# Interface edits in a minibinder for a plant HhH-GPD protein

The starting design was an 81-residue, three-helix minibinder, modelled against a patch of loop and helix on an HhH-GPD domain-containing protein from land plants (Embryophyta). All structures and changes in binding were computed, not measured.

Target sequence: MDFECSEVSVWKEALSAYQSRIQTLSLTKAKTKTKPNLVSLDEFYCNELPSLLRQRNPNPFLTTSELSNLMQWKLTRGKWRPRLLDFVSSLDDAVVKSASEKAFKSLPDVSKAVAELTVLKGVGPATASAVLAAFSPHLTPFMSDEAMEAALGNSKDYSLKQYLKFVDKLQMKAKELSSEGDSFTPSDVERALWSYAVGQSSSAPQSNQDPKSKPSRTSKRKRKN

Starting design: GEEDAAWYDEMVLEMQEQVENDEDAYLDEEDYLFYLSRFTRAFAKQLAQAKSEKERRRATRIFYRLMALAEKLYQRGKRAQ

Co-folded model of the target and the binder:
């Protein structure tokens, strides 16, 4: 599935597979029974956290505990960077509440919202985008490596400038996909892109070649016990 | 106390899991230096709270295990660069 694909059914299938991809990935990231697994972290991030933020209207904010759980999700679904978790877990609750309140009040000014969140030690644009995606999924998607690669062709530039381009692209794609009576948010687009990318790297060596994208190399995969 | 001992055990398990099960996991220099500092502070606290030589030896074994795991992850990152 290329980002340019306009077949709503392809995007719906990718999005519907998201939960299955989380379950499969969780098995490869086995943790001790004393730590939350990825399935539980994803439930918190995708469902519980947005509900908590909505309940706090008109003055939404994050707590340090919630930011720490969000970071655990990000580092478990994505790349392992444990120092970032240590940083955010040490933040004073009042500081997290203040920064997040200012960020949410700044919307729809995404640039300002990101700037308010990045005053927090351990929070860069990628973590800020995860916070904003939980609060305003219809406006701001999470800048996952997979979605950034699909939309912009570059998953290694985490600058605010690249995030703003990414936001524009996913907003436009969400509008395109919603025109047939379905409802897509930019965050749904991100989840579909992530789901597809993860499914491609773990799928059997089969047929699902994209005719518009001619890969110059086949992914070499090595499984461990 | 008990929180510090739980942190030690969890960090050992987490770093060991990354060494064994995620070949892309590594520590860059800033991460490595951060963890050396944090392990040292946690170790000093464990020694100050220890009430027996057995407890001191346990804290020392865990400290060296953490140092070894962090070193492996750091060297992995250097080879990948």
């Amino acid at each position: 599935m290329d980002f340019e694909c306009s077949e709503v059914s392809v995007w719906k299938e990718a999005l519907s597979a998201y939960q299955s991809r989380i379950q499969t990935l969780s098995l490869t990231k086995a943790k001790t029974k004393t730590k939350p697994n990825l399935v539980s972290l994803d439930e918190f991030y995708c469902n519980e956290l947005p509900s908590l933020l909505r309940q706090r209207n008109p003055n939404p904010f994050l707590t340090t505990s919630e930011l720490s759980n969000l970071m655990q999700w990000k580092l478990t679904r994505g790349k392992w960077r444990p120092r970032l978790l240590d940083f955010v877990s040490s933040l004073d609750d009042a500081v997290v509440k203040s920064a997040s309140e200012k960020a949410f009040k700044s919307l729809p000014d995404v640039s300002k919202a990101v700037a308010e969140l990045t005053v927090l030690k351990g929070v860069g644009p990628a973590t800020a985008s995860a916070v904003l995606a939980a609060f305003s999924p219809h406006l701001t998607p999470f800048m996952s490596d997979e979605a950034m690669e699909a939309a912009l062709g570059n998953s290694k530039d985490y600058s605010l400038k690249q995030y703003l381009k990414f936001v524009d692209k996913l907003q436009m794609k969400a509008k395109e996909l919603s025109s047939e009576g379905d409802s897509f948010t930019p965050s749904d687009v991100e989840r579909a892109l992530w789901s597809y990318a993860v499914g491609q790297s773990s799928s059997a060596p089969q047929s699902n070649q994209d005719p518009k994208s001619k890969p110059s190399r086949t992914s070499k995969r090595k499984r461990k016990n | 106390g008990e929180e510090d001992a739980a942190w030690y055990d969890e960090m050992v398990l987490e770093m060991q899991e990354q060494v064994e099960n995620d070949e892309d996991a590594y520590l860059d220099e800033e991460d490595y230096l951060f963890y050396l500092s944090r392990f040292t502070r946690a170790f000093a606290k464990q020694l100050a709270q220890a009430k027996s030589e057995k407890e001191r030896r346990r804290a020392t074994r865990i400290f060296y295990r953490l140092m070894a795991l962090a070193e492996k992850l750091y060297q992995r990152g250097k080879r990948a660069q």

The binder surrounded Trp80, in a target loop, with Glu14, Met15 and Gln18 from helix 1, Ala25 and Leu27 from the following loop, and Leu73 from helix 3. Its Asp28, Glu30 and Asp31 formed an acidic cluster facing target Arg81 and Arg83. Along helix 2, binder Phe34, Tyr35 and Arg38 met the target helix bearing Pro82, Arg83, Asp86 and Phe87. Binder Glu10 and Glu14 reached Thr34 and Lys35, respectively, in another target loop.

## Trial 1: D22N+F34Y

D22N+F34Y was predicted to be helpful, and both edits were carried forward. In binder helix 2, Tyr34 kept the packing of Phe34 against target Arg83, Asp86 and Phe87 and added a hydrogen bond to Asp86. In the binder loop, Asn22 grazed target Trp80, whereas Asp22 had made no lasting contact. The new hydroxyl is the likelier explanation, although the edits were not separated.

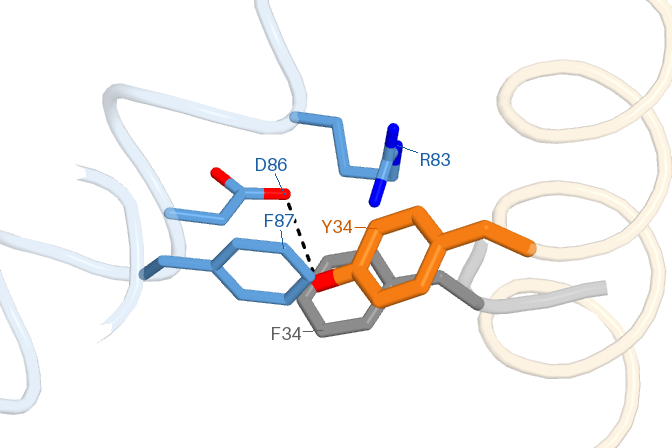
F34Y beside target Arg83, Asp86 and Phe87, with the old side chain gray, the new one orange and target residues blue. Dashes in these pictures mark polar contacts in a single prediction; some don't hold up in repeat predictions, and the text doesn't count them.

## Trial 2: E30Q+Y34D

Relative to the best design so far, E30Q+Y34D was predicted to be very harmful. Binder Glu30 had formed a salt bridge with target Arg83, and the Tyr34 ring had rested on the same arginine. The variant could not be placed reliably on the target. Replacing a ring with a negative charge near target Asp86 plausibly hurt, but neutralizing Glu30 may also have contributed.

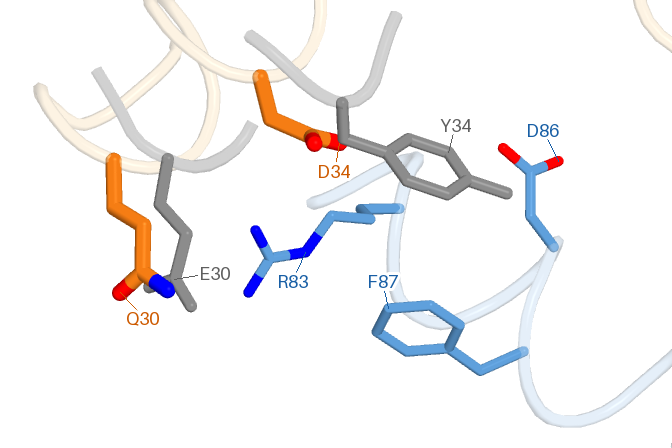
E30Q+Y34D with target Arg83, Asp86 and Phe87.

## Trial 3: M15Y+A25M

The prediction for M15Y+A25M was strongly harmful, and the pair was dropped. Binder Met15 in helix 1 and Ala25 in the loop had both lain against target Trp80. With both enlarged, no dependable binding arrangement emerged. Crowding around the indole or burial of the tyrosine hydroxyl could account for this.

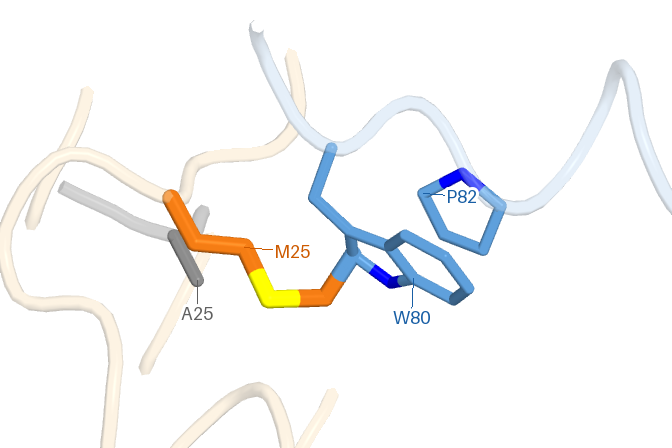
A25M near target Trp80 and Pro82.

## Trial 4: Q18R+D24L

Q18R+D24L was predicted to do substantial harm. Binder Gln18 had leaned on target Trp80, while Asp24 in the loop had no consistent partner. The variant's position on the target was uncertain. Both edits made the binder less negative, which may suit a site rich in lysine and arginine poorly, and the longer arginine may have disturbed the packing around Trp80.

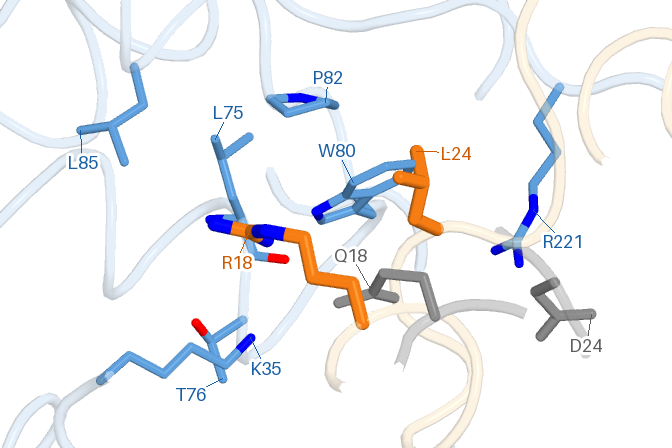
Q18R+D24L laid onto the earlier design's pose, with target residues including Lys35, Trp80 and Arg221.

## Trial 5: R38H

The single edit R38H was predicted to be harmful. Arg38 in binder helix 2 had formed a salt bridge with target Asp86, whereas His38 held no stable contact. Histidine is shorter and mostly uncharged, so it probably lacked both the reach and the charge for that pairing. Arg38 was retained.

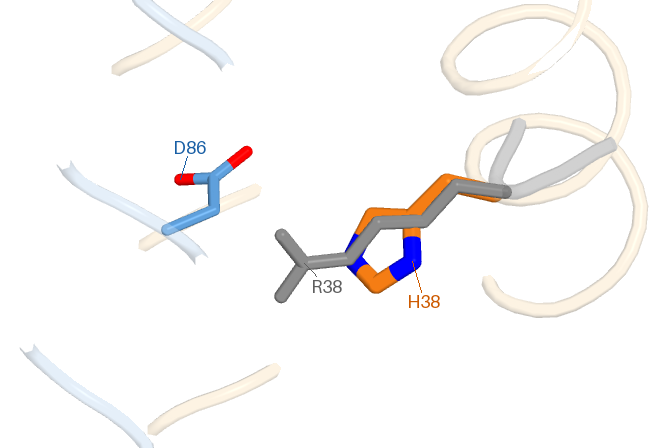
R38H with target Asp86.

## Trial 6: Y34L

Y34L came out as very harmful in the prediction. Binder Tyr34 had covered target Arg83, Asp86 and Phe87 and hydrogen-bonded to Asp86, but the leucine variant gave no trustworthy complex. Since phenylalanine had also packed here, hydrophobicity alone seemed insufficient. A flat ring probably fits better against the target's arginine and phenylalanine.

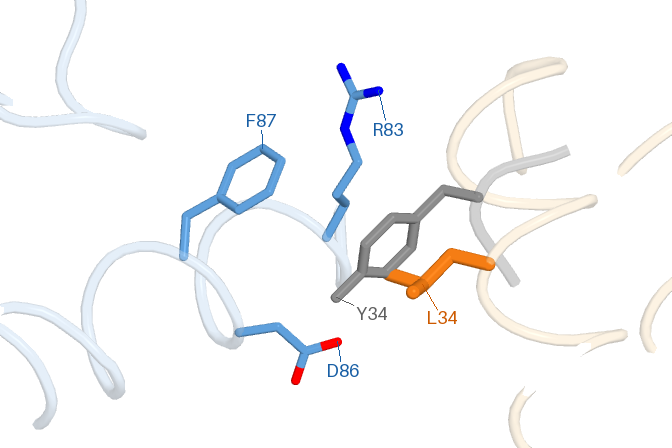
Y34L beside target Arg83, Asp86 and Phe87.

## Trial 7: Q18F+Y34W

A large harmful effect was predicted for Q18F+Y34W. The edits enlarged binder Gln18, which had touched target Trp80, and Tyr34, which had bonded to target Asp86. The variant's contacts could not be assigned with confidence. Tryptophan is aromatic but wider than tyrosine and lacks its hydroxyl, so it may have fitted poorly, though Phe18 could equally have been responsible.

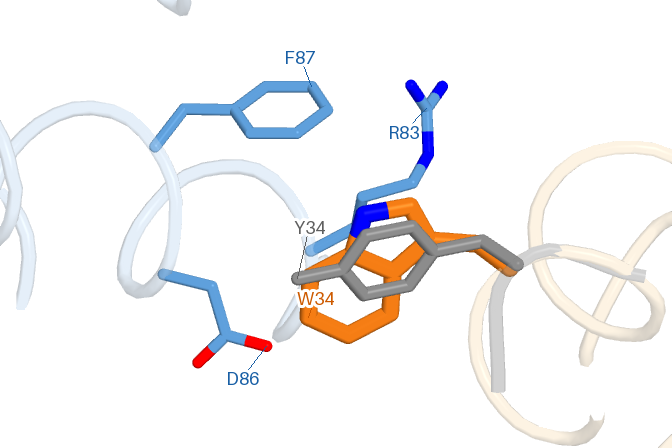
Y34W laid onto the earlier design's pose, with target Arg83, Asp86 and Phe87.

## Trial 8: M15F+E17D

M15F+E17D, both in binder helix 1, was predicted to be helpful and became part of the best design so far. Phe15 took over the packing of Met15 against target Trp80. Binder Glu17 had touched target Lys31 and hydrogen-bonded to its backbone, whereas the shorter Asp17 rested on target Ala30. Elsewhere, binder Leu27 gained contact with target Pro82, and binder Glu14 stopped packing against Trp80. Ring-to-ring packing may explain the gain, but the paired edits left the credit unresolved.

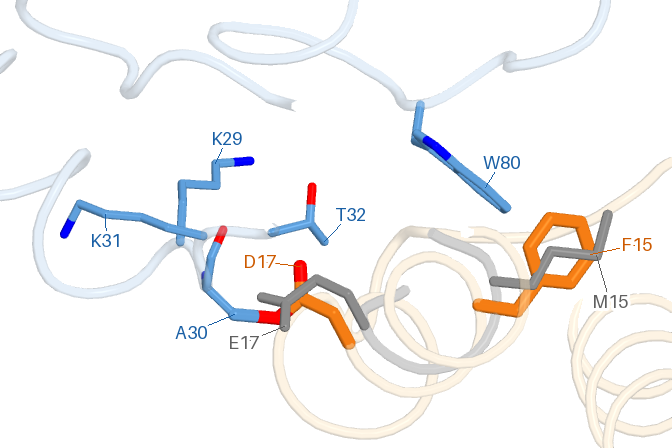
M15F+E17D with target Trp80 and Lys29 through Thr32.

## Trial 9: E30Y+L73E

E30Y+L73E was predicted to be severely harmful. It removed the acid that paired binder Glu30 with target Arg83 and put a charge in helix 3, where Leu73 had lain against target Trp80. No convincing bound structure resulted. Burying a carboxylate beside the indole would be costly, although the bulky Tyr30 could also have interfered.

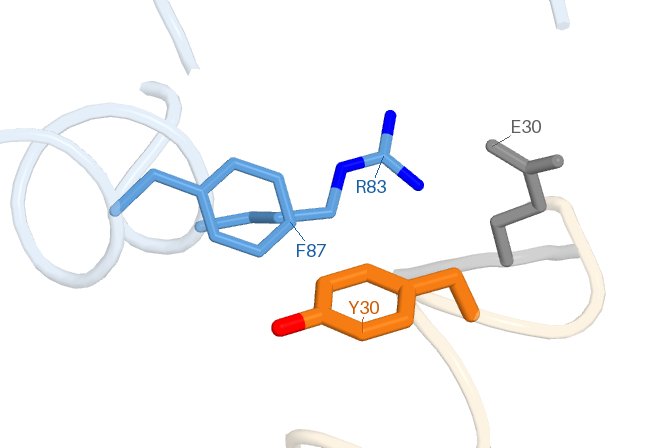
E30Y near target Arg83 and Phe87.

## Trial 10: F15V

On its own, F15V was predicted to be very harmful. Binder Phe15 had packed against target Trp80, which Val15 scarcely reached. New packing of binder Glu14 on Trp80 and binder Glu30 on target Arg83 did not compensate. Valine was probably too short for this space, and its branched side chain is also less suited to a helix.

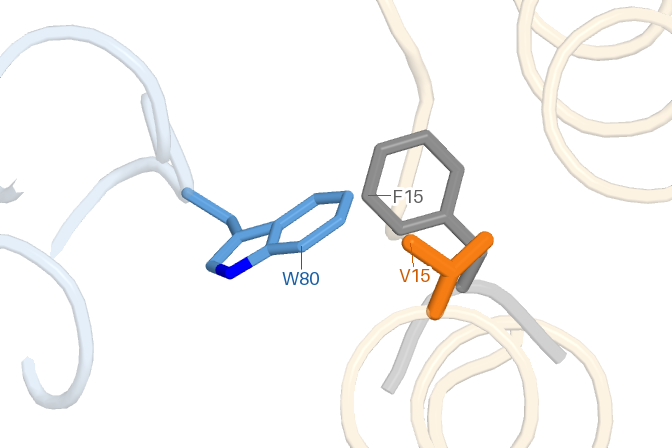
F15V beside target Trp80.

## Trial 11: E23D+Y34L

Modelling indicated that E23D+Y34L was highly harmful. Glu23 in the binder loop had no persistent target contact, while Tyr34 had engaged target Arg83, Asp86 and Phe87. The variant found no well-defined placement. Because Y34L alone had behaved similarly in trial 6, loss of the ring was the likely cause.

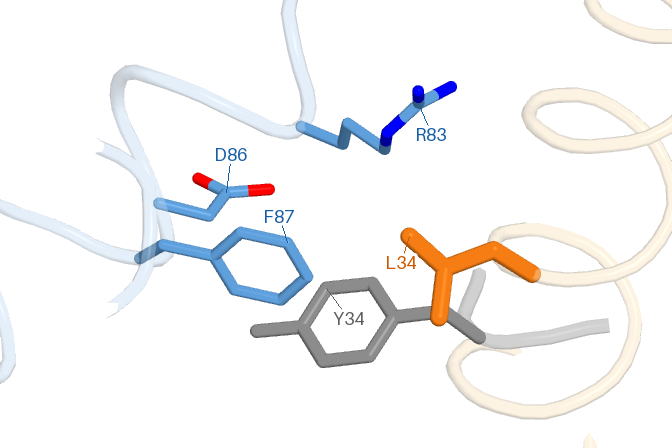
Y34L with target Arg83, Asp86 and Phe87.

## Trial 12: Y26D

Y26D was predicted to be very helpful and was carried forward. Tyr26 in the binder loop had only brushed target Trp80 and Arg221. Asp26 formed salt bridges with target Lys79 and Arg81, plus a backbone hydrogen bond to Arg81. A small acid apparently suited the two basic residues flanking Trp80 much better than a loosely placed ring.

The binder also shifted. Its Asp24 gained a backbone hydrogen bond to target Lys79, and its Asp17 and Asp28 settled against target Lys31 and Arg81, respectively. Binder Tyr35 lost its hydrogen bond to the backbone of target Arg83.

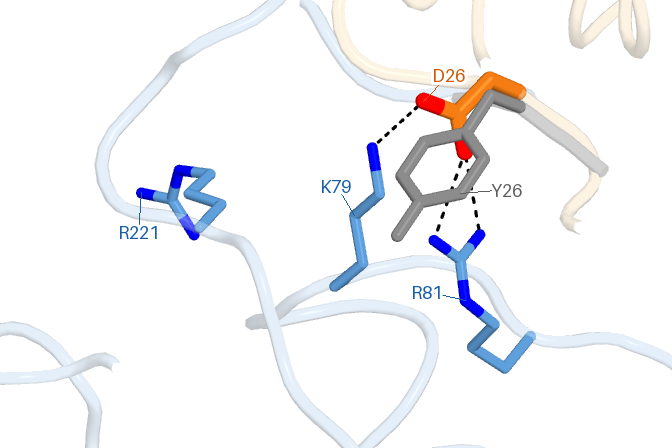
Y26D with target Lys79, Arg81 and Arg221.

## Trial 13: F15M+Y34F

Restoring two starting residues with F15M+Y34F was predicted to be harmful. The binder moved, and Met15 did not maintain the contact that Phe15 had made with target Trp80. Binder Phe34 preserved the ring packing but could not hydrogen-bond to target Asp86, and binder Asp17 no longer packed against target Lys31. This supported keeping Phe15 and Tyr34 without showing which mattered more.

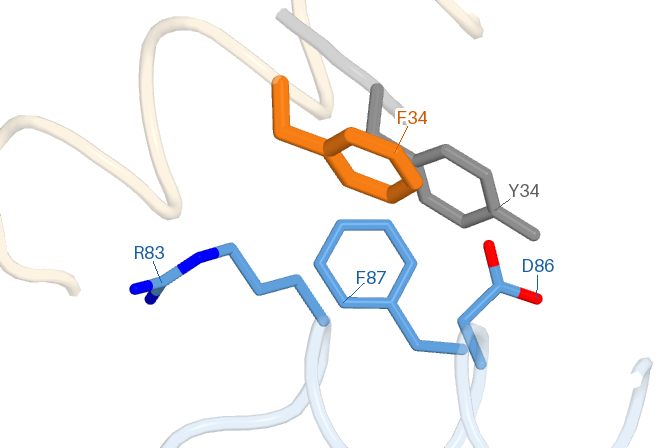
Y34F beside target Arg83, Asp86 and Phe87.

## Trial 14: D28E+Y35V

For D28E+Y35V, the predicted effect was harmful. In the binder loop, Asp28 had formed salt bridges with target Arg81 and Arg83, but Glu28 kept only the first. In helix 2, Tyr35 had packed against target Pro82 and Arg83 and hydrogen-bonded to Asp86 and the Pro82 backbone, whereas Val35 merely skimmed Pro82. As the binder repositioned, its Asp26 lost its bonds to Arg81 and its Asp31 stopped packing against Arg83. Either edit could have loosened this network.

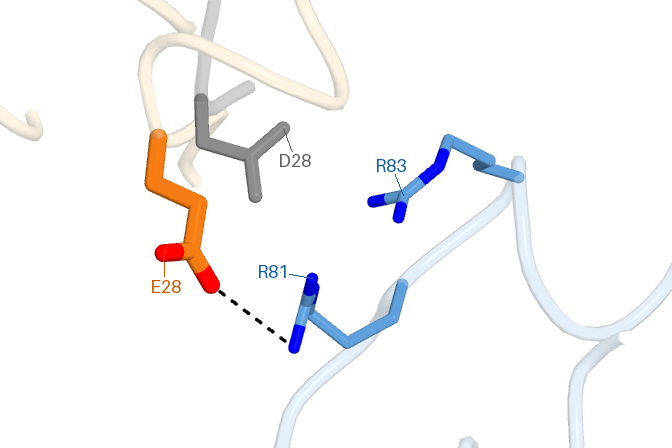
D28E with target Arg81 and Arg83.

## Trial 15: E14L+E30Q

E14L+E30Q was predicted to be harmless but offered no clear gain, so it was not kept. Binder Glu14 had touched target Thr32 and paired with Lys35, while Leu14 lay against target Trp80 instead. Binder Gln30 exchanged the salt bridge to target Arg83 for hydrogen bonds and packing with Arg83 and Arg223. In the shifted complex, binder Asp28 also paired with Arg223. The new contacts may have offset those lost, and the result pointed to Y34D as the main problem in trial 2.

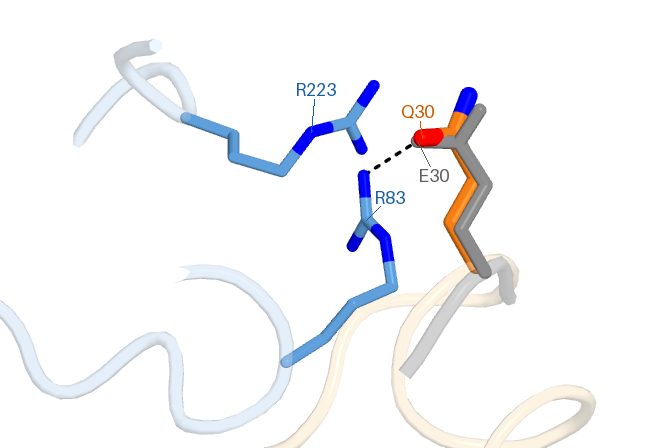
E30Q with target Arg83 and Arg223.

## Trial 16: R76T

R76T was computed to be essentially neutral, leaving the best design so far unchanged. Neither arginine nor threonine at this position in binder helix 3 held a lasting contact with the target. A salt bridge appeared between binder Asp24 and target Lys79, without an evident benefit.

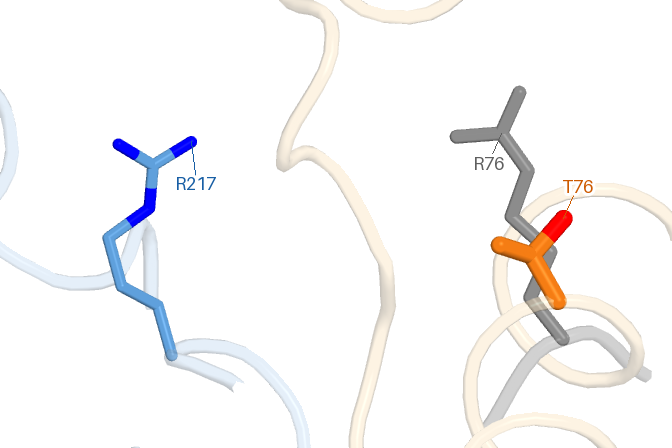
R76T with target Arg217.

## Trial 17: D17E+Q18E

D17E+Q18E, in binder helix 1, was predicted to be very harmful. Glu17 kept the contacts of Asp17 with target Lys31 but lost Ala30. Glu18, like Gln18, lay against target Trp80, and it added a salt bridge to target Lys35 as the binder shifted. These contacts did not explain so large a loss, although a charge beside the indole may have carried a cost.

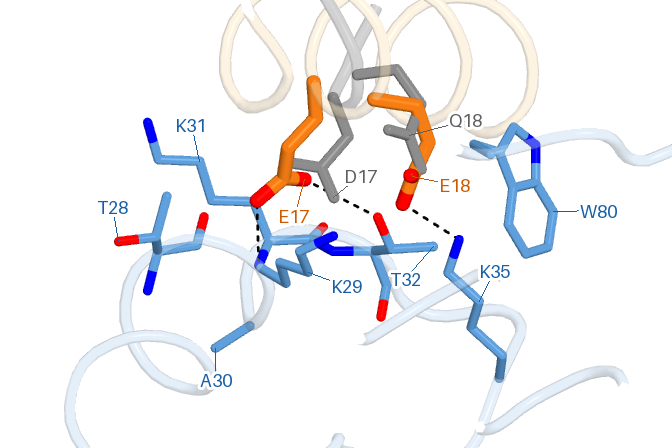
D17E+Q18E with target residues including Ala30, Lys31, Lys35 and Trp80.

## The best design and the target's preferences

The best design overall came from trial 12 and carried M15F+E17D+D22N+Y26D+F34Y. Its predicted binding was far better than that of the start, and its interface was modelled with confidence.

Final design: GEEDAAWYDEMVLEFQDQVENNEDADLDEEDYLYYLSRFTRAFAKQLAQAKSEKERRRATRIFYRLMALAEKLYQRGKRAQ

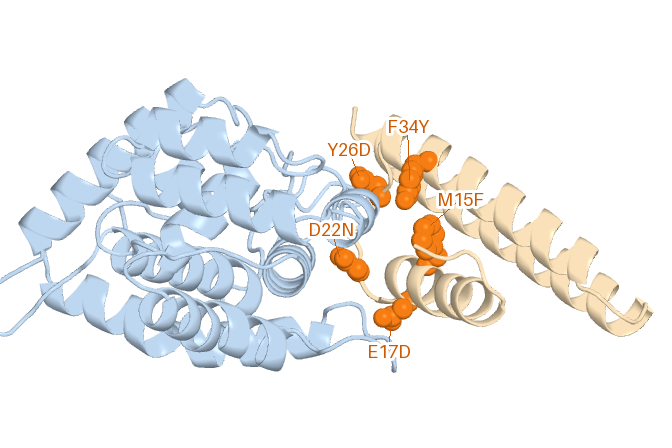
The final complex, with the target pale blue, the binder pale orange and side chains that differ from the start as orange spheres.

The predictions favored enclosing target Trp80 with uncharged side chains: binder Phe15, Gln18, Leu27 and Leu73. Around them, they favored acids facing the target's basic residues, most clearly Asp26 against target Lys79 and Arg81, with binder Asp28 and Asp31 engaging Arg81 and Arg83. On binder helix 2, the preferred arrangement was tyrosine at positions 34 and 35, combining ring packing with hydrogen bonds to target Asp86, and a long, positive Arg38 pairing with the same aspartate. Binder position 76 tolerated change, as did positions 14 and 30 when edited together to leucine and glutamine.

The predictions argued against a short side chain at binder position 15, loss of the ring at 34 and loss of the salt bridge at 38. With less certainty, because the edits came in pairs, they also disfavored charges at 18 or 73, added bulk at 18 or 25, tyrosine at 15, tryptophan at 34 and a small residue at 35.